# Shaping a nanobody against an ArsR family regulator

An arginine in one loop of the target met the starting nanobody in three ways: it lay against an aromatic residue, hydrogen-bonded to that residue's backbone, and bonded to a nearby threonine. The target was an ArsR family transcriptional regulator. Every structure here, and every gain or loss, was a computational estimate rather than a measurement.

Target sequence: MSKTFTDRLREDRRLVLLRLLSEQPGYRANSSNLHAGLYALGIAATRDDVTTDLHWLREQSLVRLESLPEVPDLTIASITSRGDDVVRGIAIVPGVRRPGPR

Starting nanobody: QVQLQESGGGLVQAGGSLRLSCTTSGFTSGSNIYSWFRQAPGEEREFVGAITWIFGTTDYADSVKGRFTISRDNAKNTFYLQMNSLKTEDTAVYYCAKQKDPDGDLTVESVAYWGQGTQVTVSS

Co-folded model of the target and the binder:
């Protein structure tokens, strides 16, 4: 069965999440900041979608995740070297859009 | 102020090709999904296809899949509808549109801004 439009939008969103992290000082951001970043780019996502994508990205070793004791619903994501390789087009991970020319 | 302007419409023979352009301006917010719709006389506007501004990801109505292609040129703030293998049934006013909600229901009700439309007439 071929990928649906929704599946391809999800792959696009995952690449944007990685790019947003790679552009941050310290290469990390919380899930609320990431959600706001997607919204500023006109990309549809609920807060649950962002959390789901971050966990998926962690399973692929593209990000690391942690939480704060004071705000347990807030997830902090840090991009890994492998995640940065995906952003740069050096690594290919099925489920994440392959970056094209900027 | 967001504006959408279609161009490139005209008369073409069945089996022929035509490329429509939609020039965009004033885009600072809202969905990154842009779309083409069409409306034949006495009919409701119907979805033709969509493209995302960021990555150029596309979707098409079944009736045009394989014959129509949407592309964009971000440097020119323009996206295109390339129509090949045209049929008389493709005769309509074609509208470019910007979607309202980042949640991508690609319907007439989900459109935030419409262009003014351009007539495409396919003769036998």

Numbering runs sequentially along each chain, with no antibody scheme, and all mutations were in the binder. The arginine, target Arg97, shared the site with helical residues including Phe5, Arg8, Asp12 and Leu15, and with a loop at Gly42 to Ala44. Each variant was compared with the incumbent, the best design so far.

## Round 1: p.Phe55Gly and p.Asp103Thr

Phe55 in CDR2 lay against target Asp12, Leu15, Val16, Arg19 and Arg97, its backbone bonded to Arg97. Asp103 in CDR3 had no steady contact. With both mutations present, the predicted hold loosened greatly, and the start remained the incumbent. No reliable pose emerged. Glycine removes the whole ring and makes the backbone more flexible, a plausible cause, though the pair was not separated.

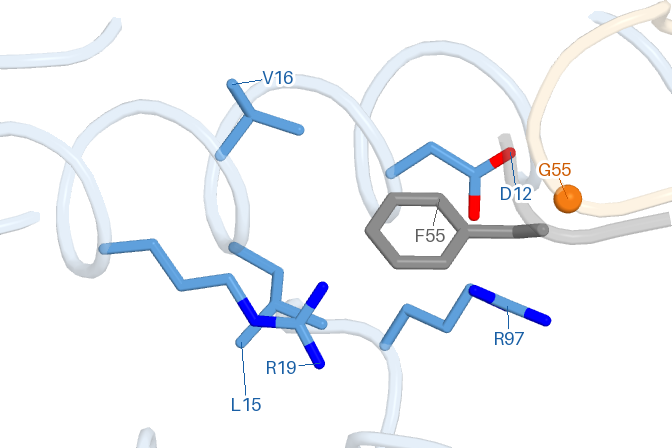
The site of p.Phe55Gly, with the old side chain in gray, the new residue in orange, and target Asp12, Leu15, Val16, Arg19 and Arg97 in blue. Here and below, any dashes link polar atoms that lie close in one sampled model; the text counts only contacts that most of the models share.

## Round 2: p.Ile54Thr and p.Thr58Ile

In CDR2, Ile54 touched target Leu41 and Ile43, while the backbone of Thr58 hydrogen-bonded to target Arg8. Against the incumbent, the pair was computed to be worse and was dropped. Its placement was uncertain. A polar threonine may have suited the two greasy target residues poorly, or position 58 may have missed its hydroxyl.

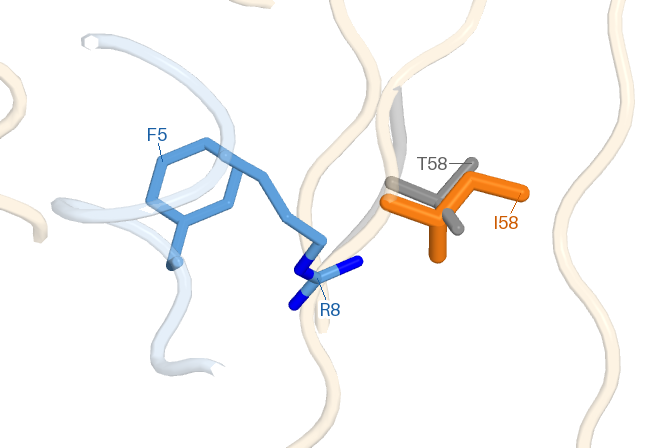
Binder p.Thr58Ile beside target Phe5 and Arg8.

## Round 3: p.Thr52Arg and p.Thr58Ala

Thr52 in CDR2 only grazed target Phe5, Leu9 and Asp12, and Thr58 made the backbone bond to Arg8. With these mutations included, the binder was expected to underperform the incumbent, which stayed. The new contacts could not be trusted. Arginine may have been too long for the space, while alanine favors an extended backbone less than threonine does.

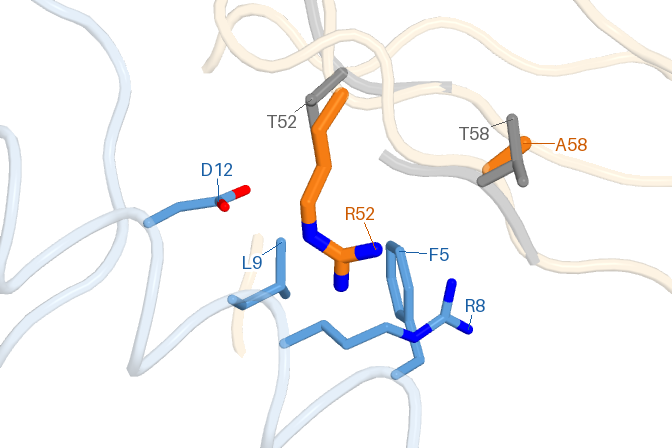
Binder p.Thr52Arg and p.Thr58Ala, laid onto the earlier pose, with target Phe5, Arg8, Leu9 and Asp12.

## Round 4: p.Asn32His and p.Phe55Tyr

Asn32 in CDR1 rested on target Gly42, bonding to its backbone through both main chain and side chain. Phe55 covered the target patch around Leu15. The predicted call was worse, and neither mutation was kept. The complex was poorly defined. Histidine might not reproduce asparagine's bonding geometry, and tyrosine adds a hydroxyl that needs a partner if buried.

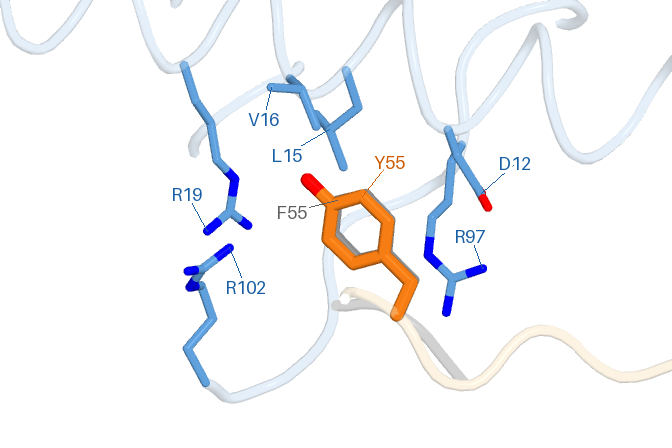
Binder p.Phe55Tyr among target Asp12, Leu15, Val16, Arg19, Arg97 and Arg102.

## Round 5: p.Asn32Glu and p.Thr57His

Asn32 held target Gly42. Thr57 in CDR2 touched target Phe5 and Arg8 and hydrogen-bonded to Asp12 and Arg97. With this pair in place, the modelled grip loosened, so the incumbent stood. No dependable arrangement was found. A histidine ring probably could not bond where the small hydroxyl had, and glutamate's side chain cannot donate a hydrogen bond as asparagine's can.

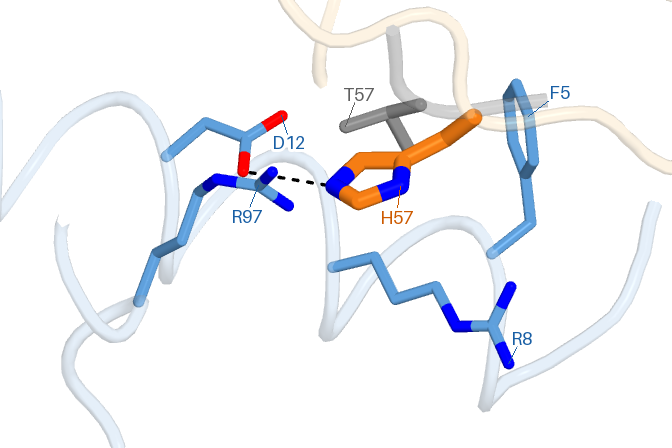
Binder p.Thr57His with target Phe5, Arg8, Asp12 and Arg97.

## Round 6: p.Phe55Val and p.Asp101Ile

Phe55 spanned the target helix from Asp12 to Arg19 and reached Arg97, whereas Asp101 in CDR3 had no lasting partner. Compared with the incumbent, the variant was predicted to be better, and it took over.

Val55 kept contact with target Asp12, Leu15 and Arg97, and Ile101 met target Ala44. Binder Thr52 gained a hydrogen bond to Asp12, while Ile54 lost target Ile43 and Pro102 lost target Ala44. The ring was evidently dispensable in this combination. Replacing a charge with a nonpolar contact at 101 may have helped, but neither mutation could be credited alone.

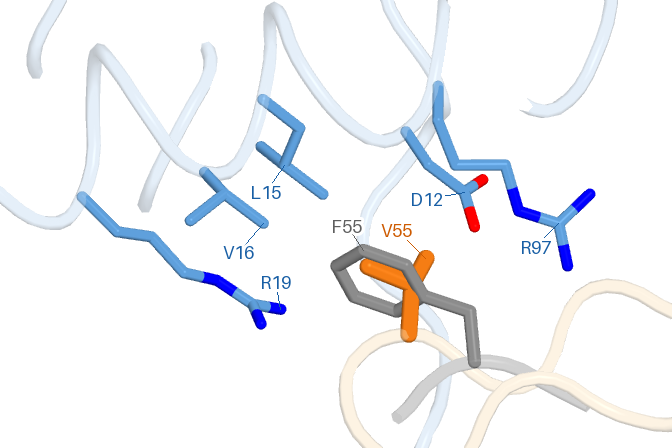
Binder p.Phe55Val facing target Asp12, Leu15, Val16, Arg19 and Arg97.

## Round 7: p.Asp59Ser and p.Leu106His

Asp59 in CDR2 and Leu106 in CDR3 both leaned on target Phe5, and Asp59 now also formed a salt bridge with target Arg8. Carrying these mutations, the binder was expected to fall far below the incumbent, and it was set aside. It could not be placed reliably. Losing the charge pair, making the cover over Phe5 more polar, or both could explain this.

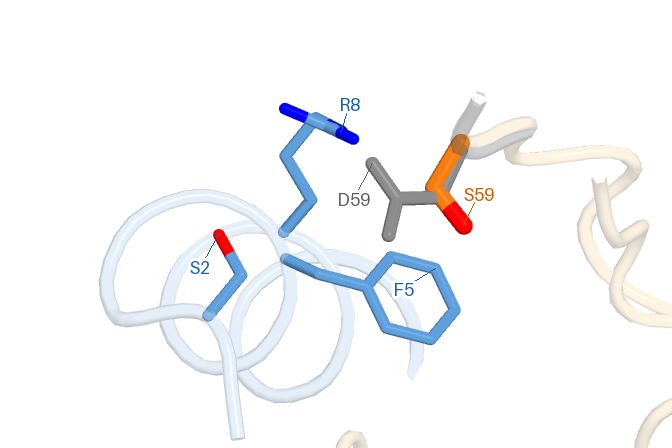
Binder p.Asp59Ser, superimposed on the earlier pose, near target Ser2, Phe5 and Arg8.

## Round 8: p.Val55Leu and p.Asp103Thr

Val55 touched target Asp12, Leu15 and Arg97, and Asp103 still had no steady contact. The computed verdict was better, and both mutations were carried forward.

Leu55 touched the same residues and restored the backbone bond to Arg97, while Thr103 found no stable partner. Binder Ile33 lost a contact with target Leu9, and Thr52 lost its bond to Asp12. Leucine, longer and unbranched at the beta carbon, may have let the backbone settle against Arg97. Removing the charge at 103 could also have mattered.

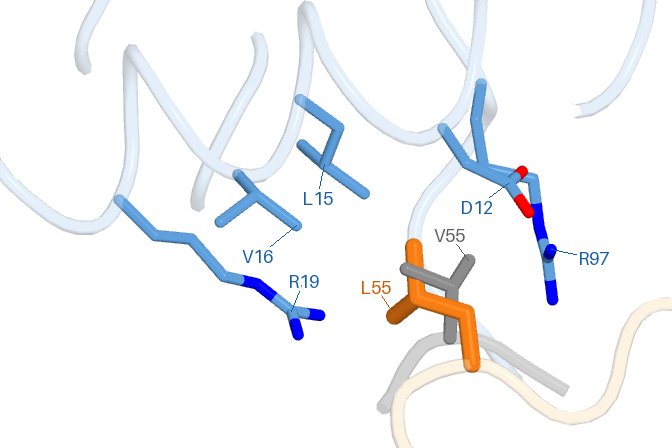
Binder p.Val55Leu against target Asp12, Leu15, Val16, Arg19 and Arg97.

## Round 9: p.Asn32Met and p.Ile54Val

Asn32 bonded to target Gly42, and Ile54 rested on neighboring Leu41. With both replaced, the predicted hold weakened sharply, and the incumbent stayed. The binding geometry was unresolved. Methionine lacks the amide and valine has less nonpolar surface, so two adjacent holds on the target may have slipped together.

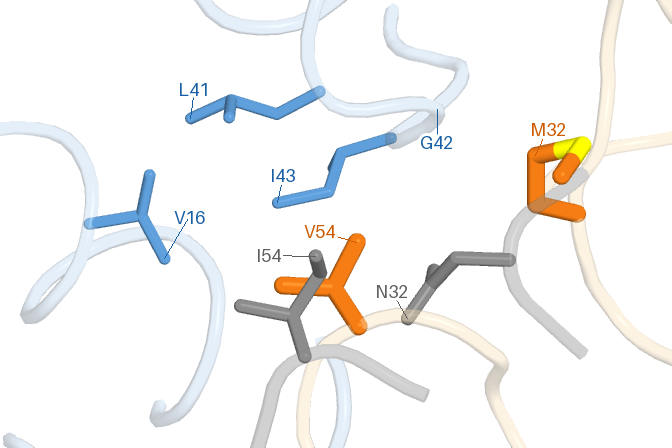
Binder p.Asn32Met and p.Ile54Val with target Val16, Leu41, Gly42 and Ile43.

## Round 10: p.Leu55Lys and p.Thr58Asp

Leu55 sat against target Asp12, Leu15 and Arg97, and Thr58 offered its backbone to Arg8. Relative to the incumbent, the pair was computed to be far worse and was discarded. No trustworthy complex resulted. Each new charge had an opposite one nearby, but lysine would also have faced nonpolar Leu15 and positive Arg97, a likely cost.

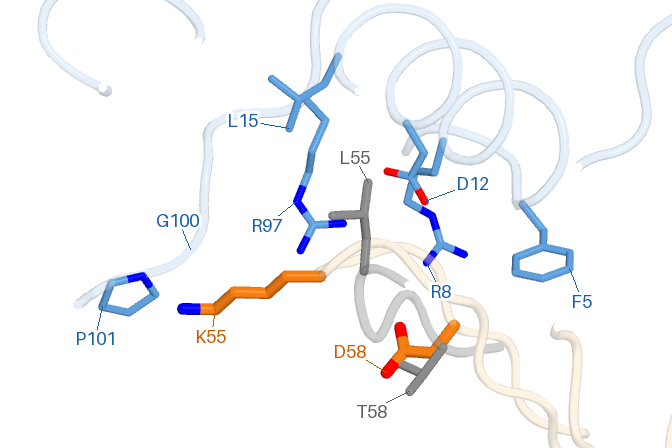
Binder p.Leu55Lys and p.Thr58Asp, laid onto the earlier pose, with target residues including Phe5, Arg8, Asp12, Leu15 and Arg97.

## Round 11: p.Thr57Pro

Thr57 touched target Phe5 and bonded to both Asp12 and Arg97. As long as proline was included, the binder was expected to trail the incumbent by a wide margin, so threonine stayed. The pose was uncertain, but this single mutation tied the loss to position 57. Proline has neither a hydroxyl nor a backbone NH, and probably broke the local bonding.

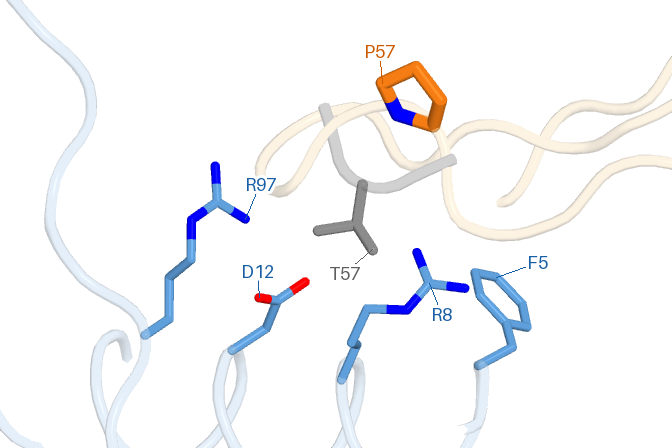
Binder p.Thr57Pro, overlaid on the earlier pose, with target Phe5, Arg8, Asp12 and Arg97.

## Round 12: p.Asp59Pro

Asp59 lay on target Phe5 and paired with Arg8. The predicted call was far worse, leaving the incumbent in place. New contacts could not be assigned. Proline removes the charge and may also have distorted the adjacent backbone at Thr58. Both variants that lost this aspartate fared badly, consistent with a useful salt bridge.

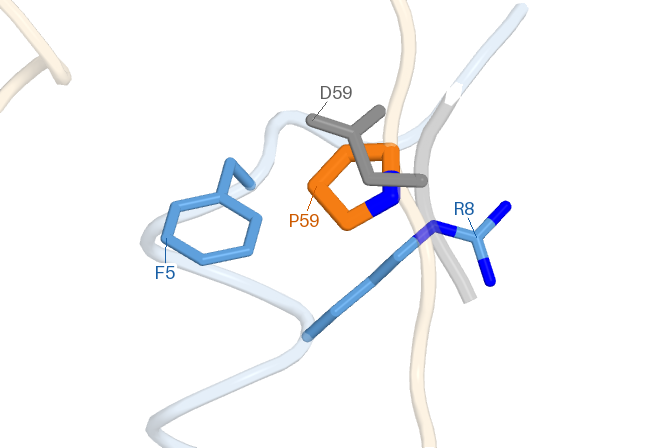
Binder p.Asp59Pro next to target Phe5 and Arg8.

## Round 13: p.Thr57Arg

Thr57 linked target Asp12 and Arg97, beside Phe5. With arginine present, the modelled hold loosened greatly, and the mutation was dropped. The binder found no convincing position. Arginine could in principle pair with Asp12, but it probably brought too much bulk and positive charge near target Arg8 and Arg97.

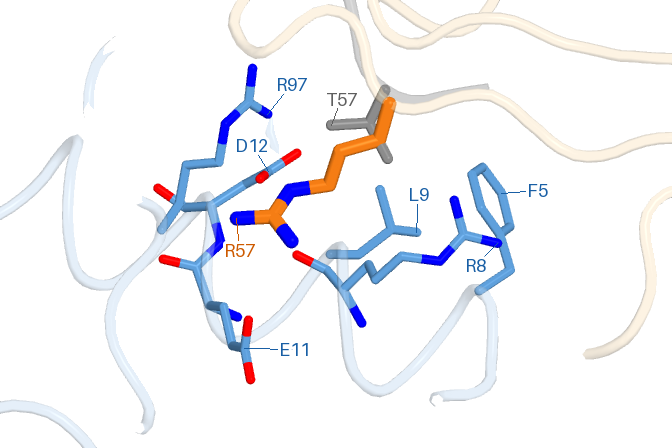
Binder p.Thr57Arg, placed on the earlier pose, among target Phe5, Arg8, Leu9, Glu11, Asp12 and Arg97.

## Round 14: p.Leu55Ala and p.Thr58Ala

Leu55 covered target Asp12, Leu15 and Arg97, while the Thr58 backbone bonded to Arg8. Against the incumbent, the double alanine was predicted to be far worse and was not kept. Its orientation was unclear. Alanine can still make backbone bonds, so lost side-chain packing or a changed CDR2 shape seemed the likelier cause.

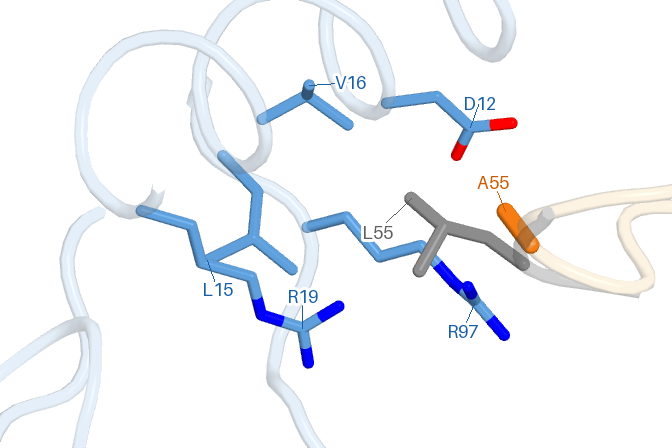
Binder p.Leu55Ala opposite target Asp12, Leu15, Val16, Arg19 and Arg97.

## Round 15: p.Thr52Ser and p.Leu55Ala

Thr52 brushed target Phe5, Leu9 and Asp12, and Leu55 filled the patch by Leu15 and Arg97. With both shortened, the binder was expected to lag far behind the incumbent, which was retained. No pose was well supported. A second large loss involving Ala55, this time with a conservative companion mutation, suggested that the position needed more than a methyl group.

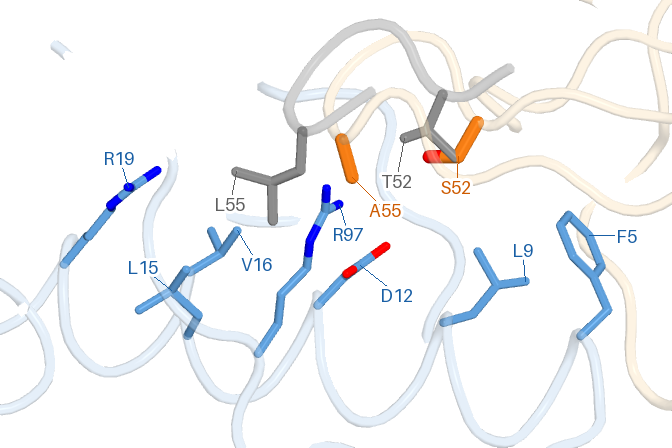
Binder p.Leu55Ala and p.Thr52Ser with target Phe5, Leu9, Asp12, Leu15, Val16, Arg19 and Arg97.

## Round 16: p.Thr57Ala and p.Ile101Leu

Thr57 touched target Phe5 and bonded to Asp12 and Arg97. In this incumbent, Ile101 only skimmed target Tyr39. The computed verdict was far worse, and the pair was rejected. The interface could not be read with confidence. Loss of the hydroxyl fitted every other replacement at 57, although a contribution from Leu101 could not be excluded.

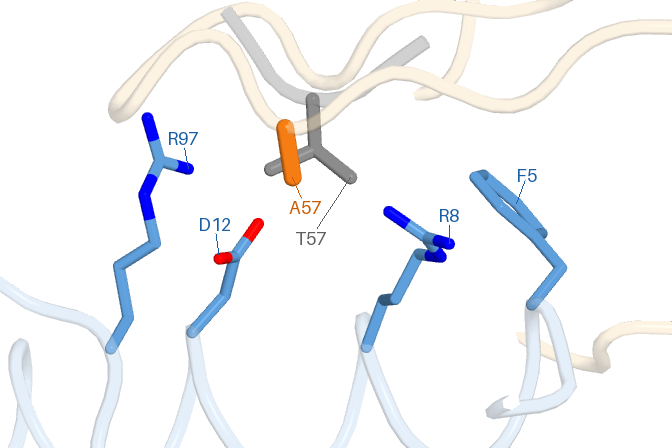
Binder p.Thr57Ala near target Phe5, Arg8, Asp12 and Arg97.

## Round 17: p.Pro102Phe

Pro102 in CDR3 rested on target Ala44 in this incumbent. With phenylalanine present, the predicted hold tightened, and the variant became the incumbent. Phe102 itself made only glancing contact with Ala44, but binder Ile101 gained packing against target Gly42. The ring's own contacts did not explain the gain. Removing proline's constraint may have let its neighbor settle closer.

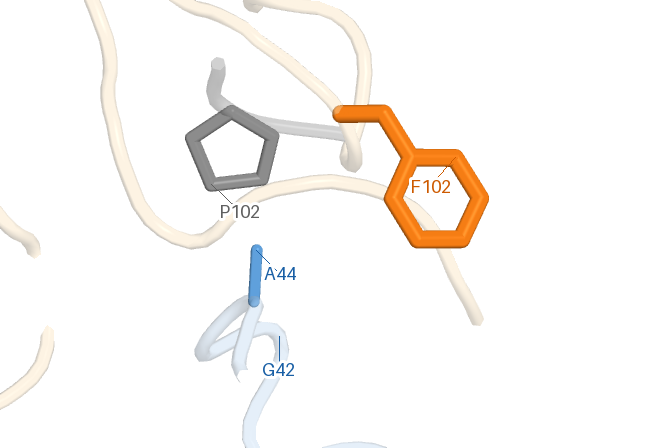
Binder p.Pro102Phe beside target Gly42 and Ala44.

## What the predictions favored

The best design overall came from round 17: QVQLQESGGGLVQAGGSLRLSCTTSGFTSGSNIYSWFRQAPGEEREFVGAITWILGTTDYADSVKGRFTISRDNAKNTFYLQMNSLKTEDTAVYYCAKQKIFTGDLTVESVAYWGQGTQVTVSS

It differed from the start by p.Phe55Leu, p.Asp101Ile, p.Pro102Phe and p.Asp103Thr. It was predicted to be far better than the start, with moderate confidence in its modelled interface.

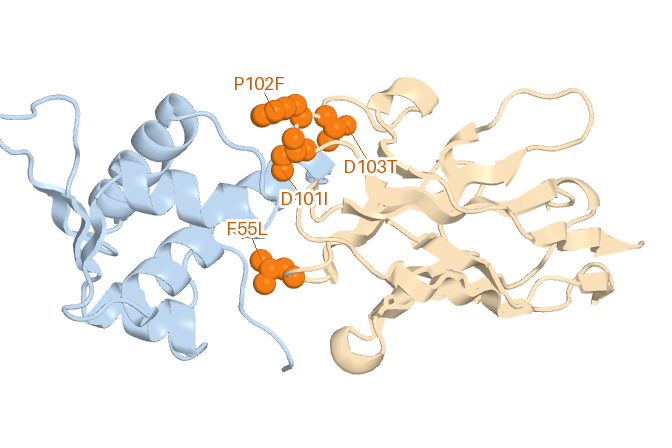
The whole final complex, with the target in pale blue, the binder in pale orange, and side chains that differ from the start as orange spheres.

CDR2 carried most of the interface. The predictions favored a small hydroxyl side chain, Thr57, between target Asp12 and Arg97, and a medium aliphatic one, Leu55, against Leu15 and Arg97. They also favored acidic Asp59 beside target Arg8, supported by the Thr58 backbone. Around this core, the preferred design kept the amide of Asn32 on target Gly42, nonpolar Ile54 on Leu41 and nonpolar Leu106 on Phe5. In CDR3, Ile101 covered target Tyr39, Gly42 and Ala44, with phenylalanine preferred to proline next to it.

The clearest things to avoid, each tested alone, were proline or arginine at binder position 57 and proline at 59. Paired mutations argued less directly against tiny or charged residues at 55, smaller ones at 54, a polar one at 106, and replacing Asn32, Thr52 or Thr58.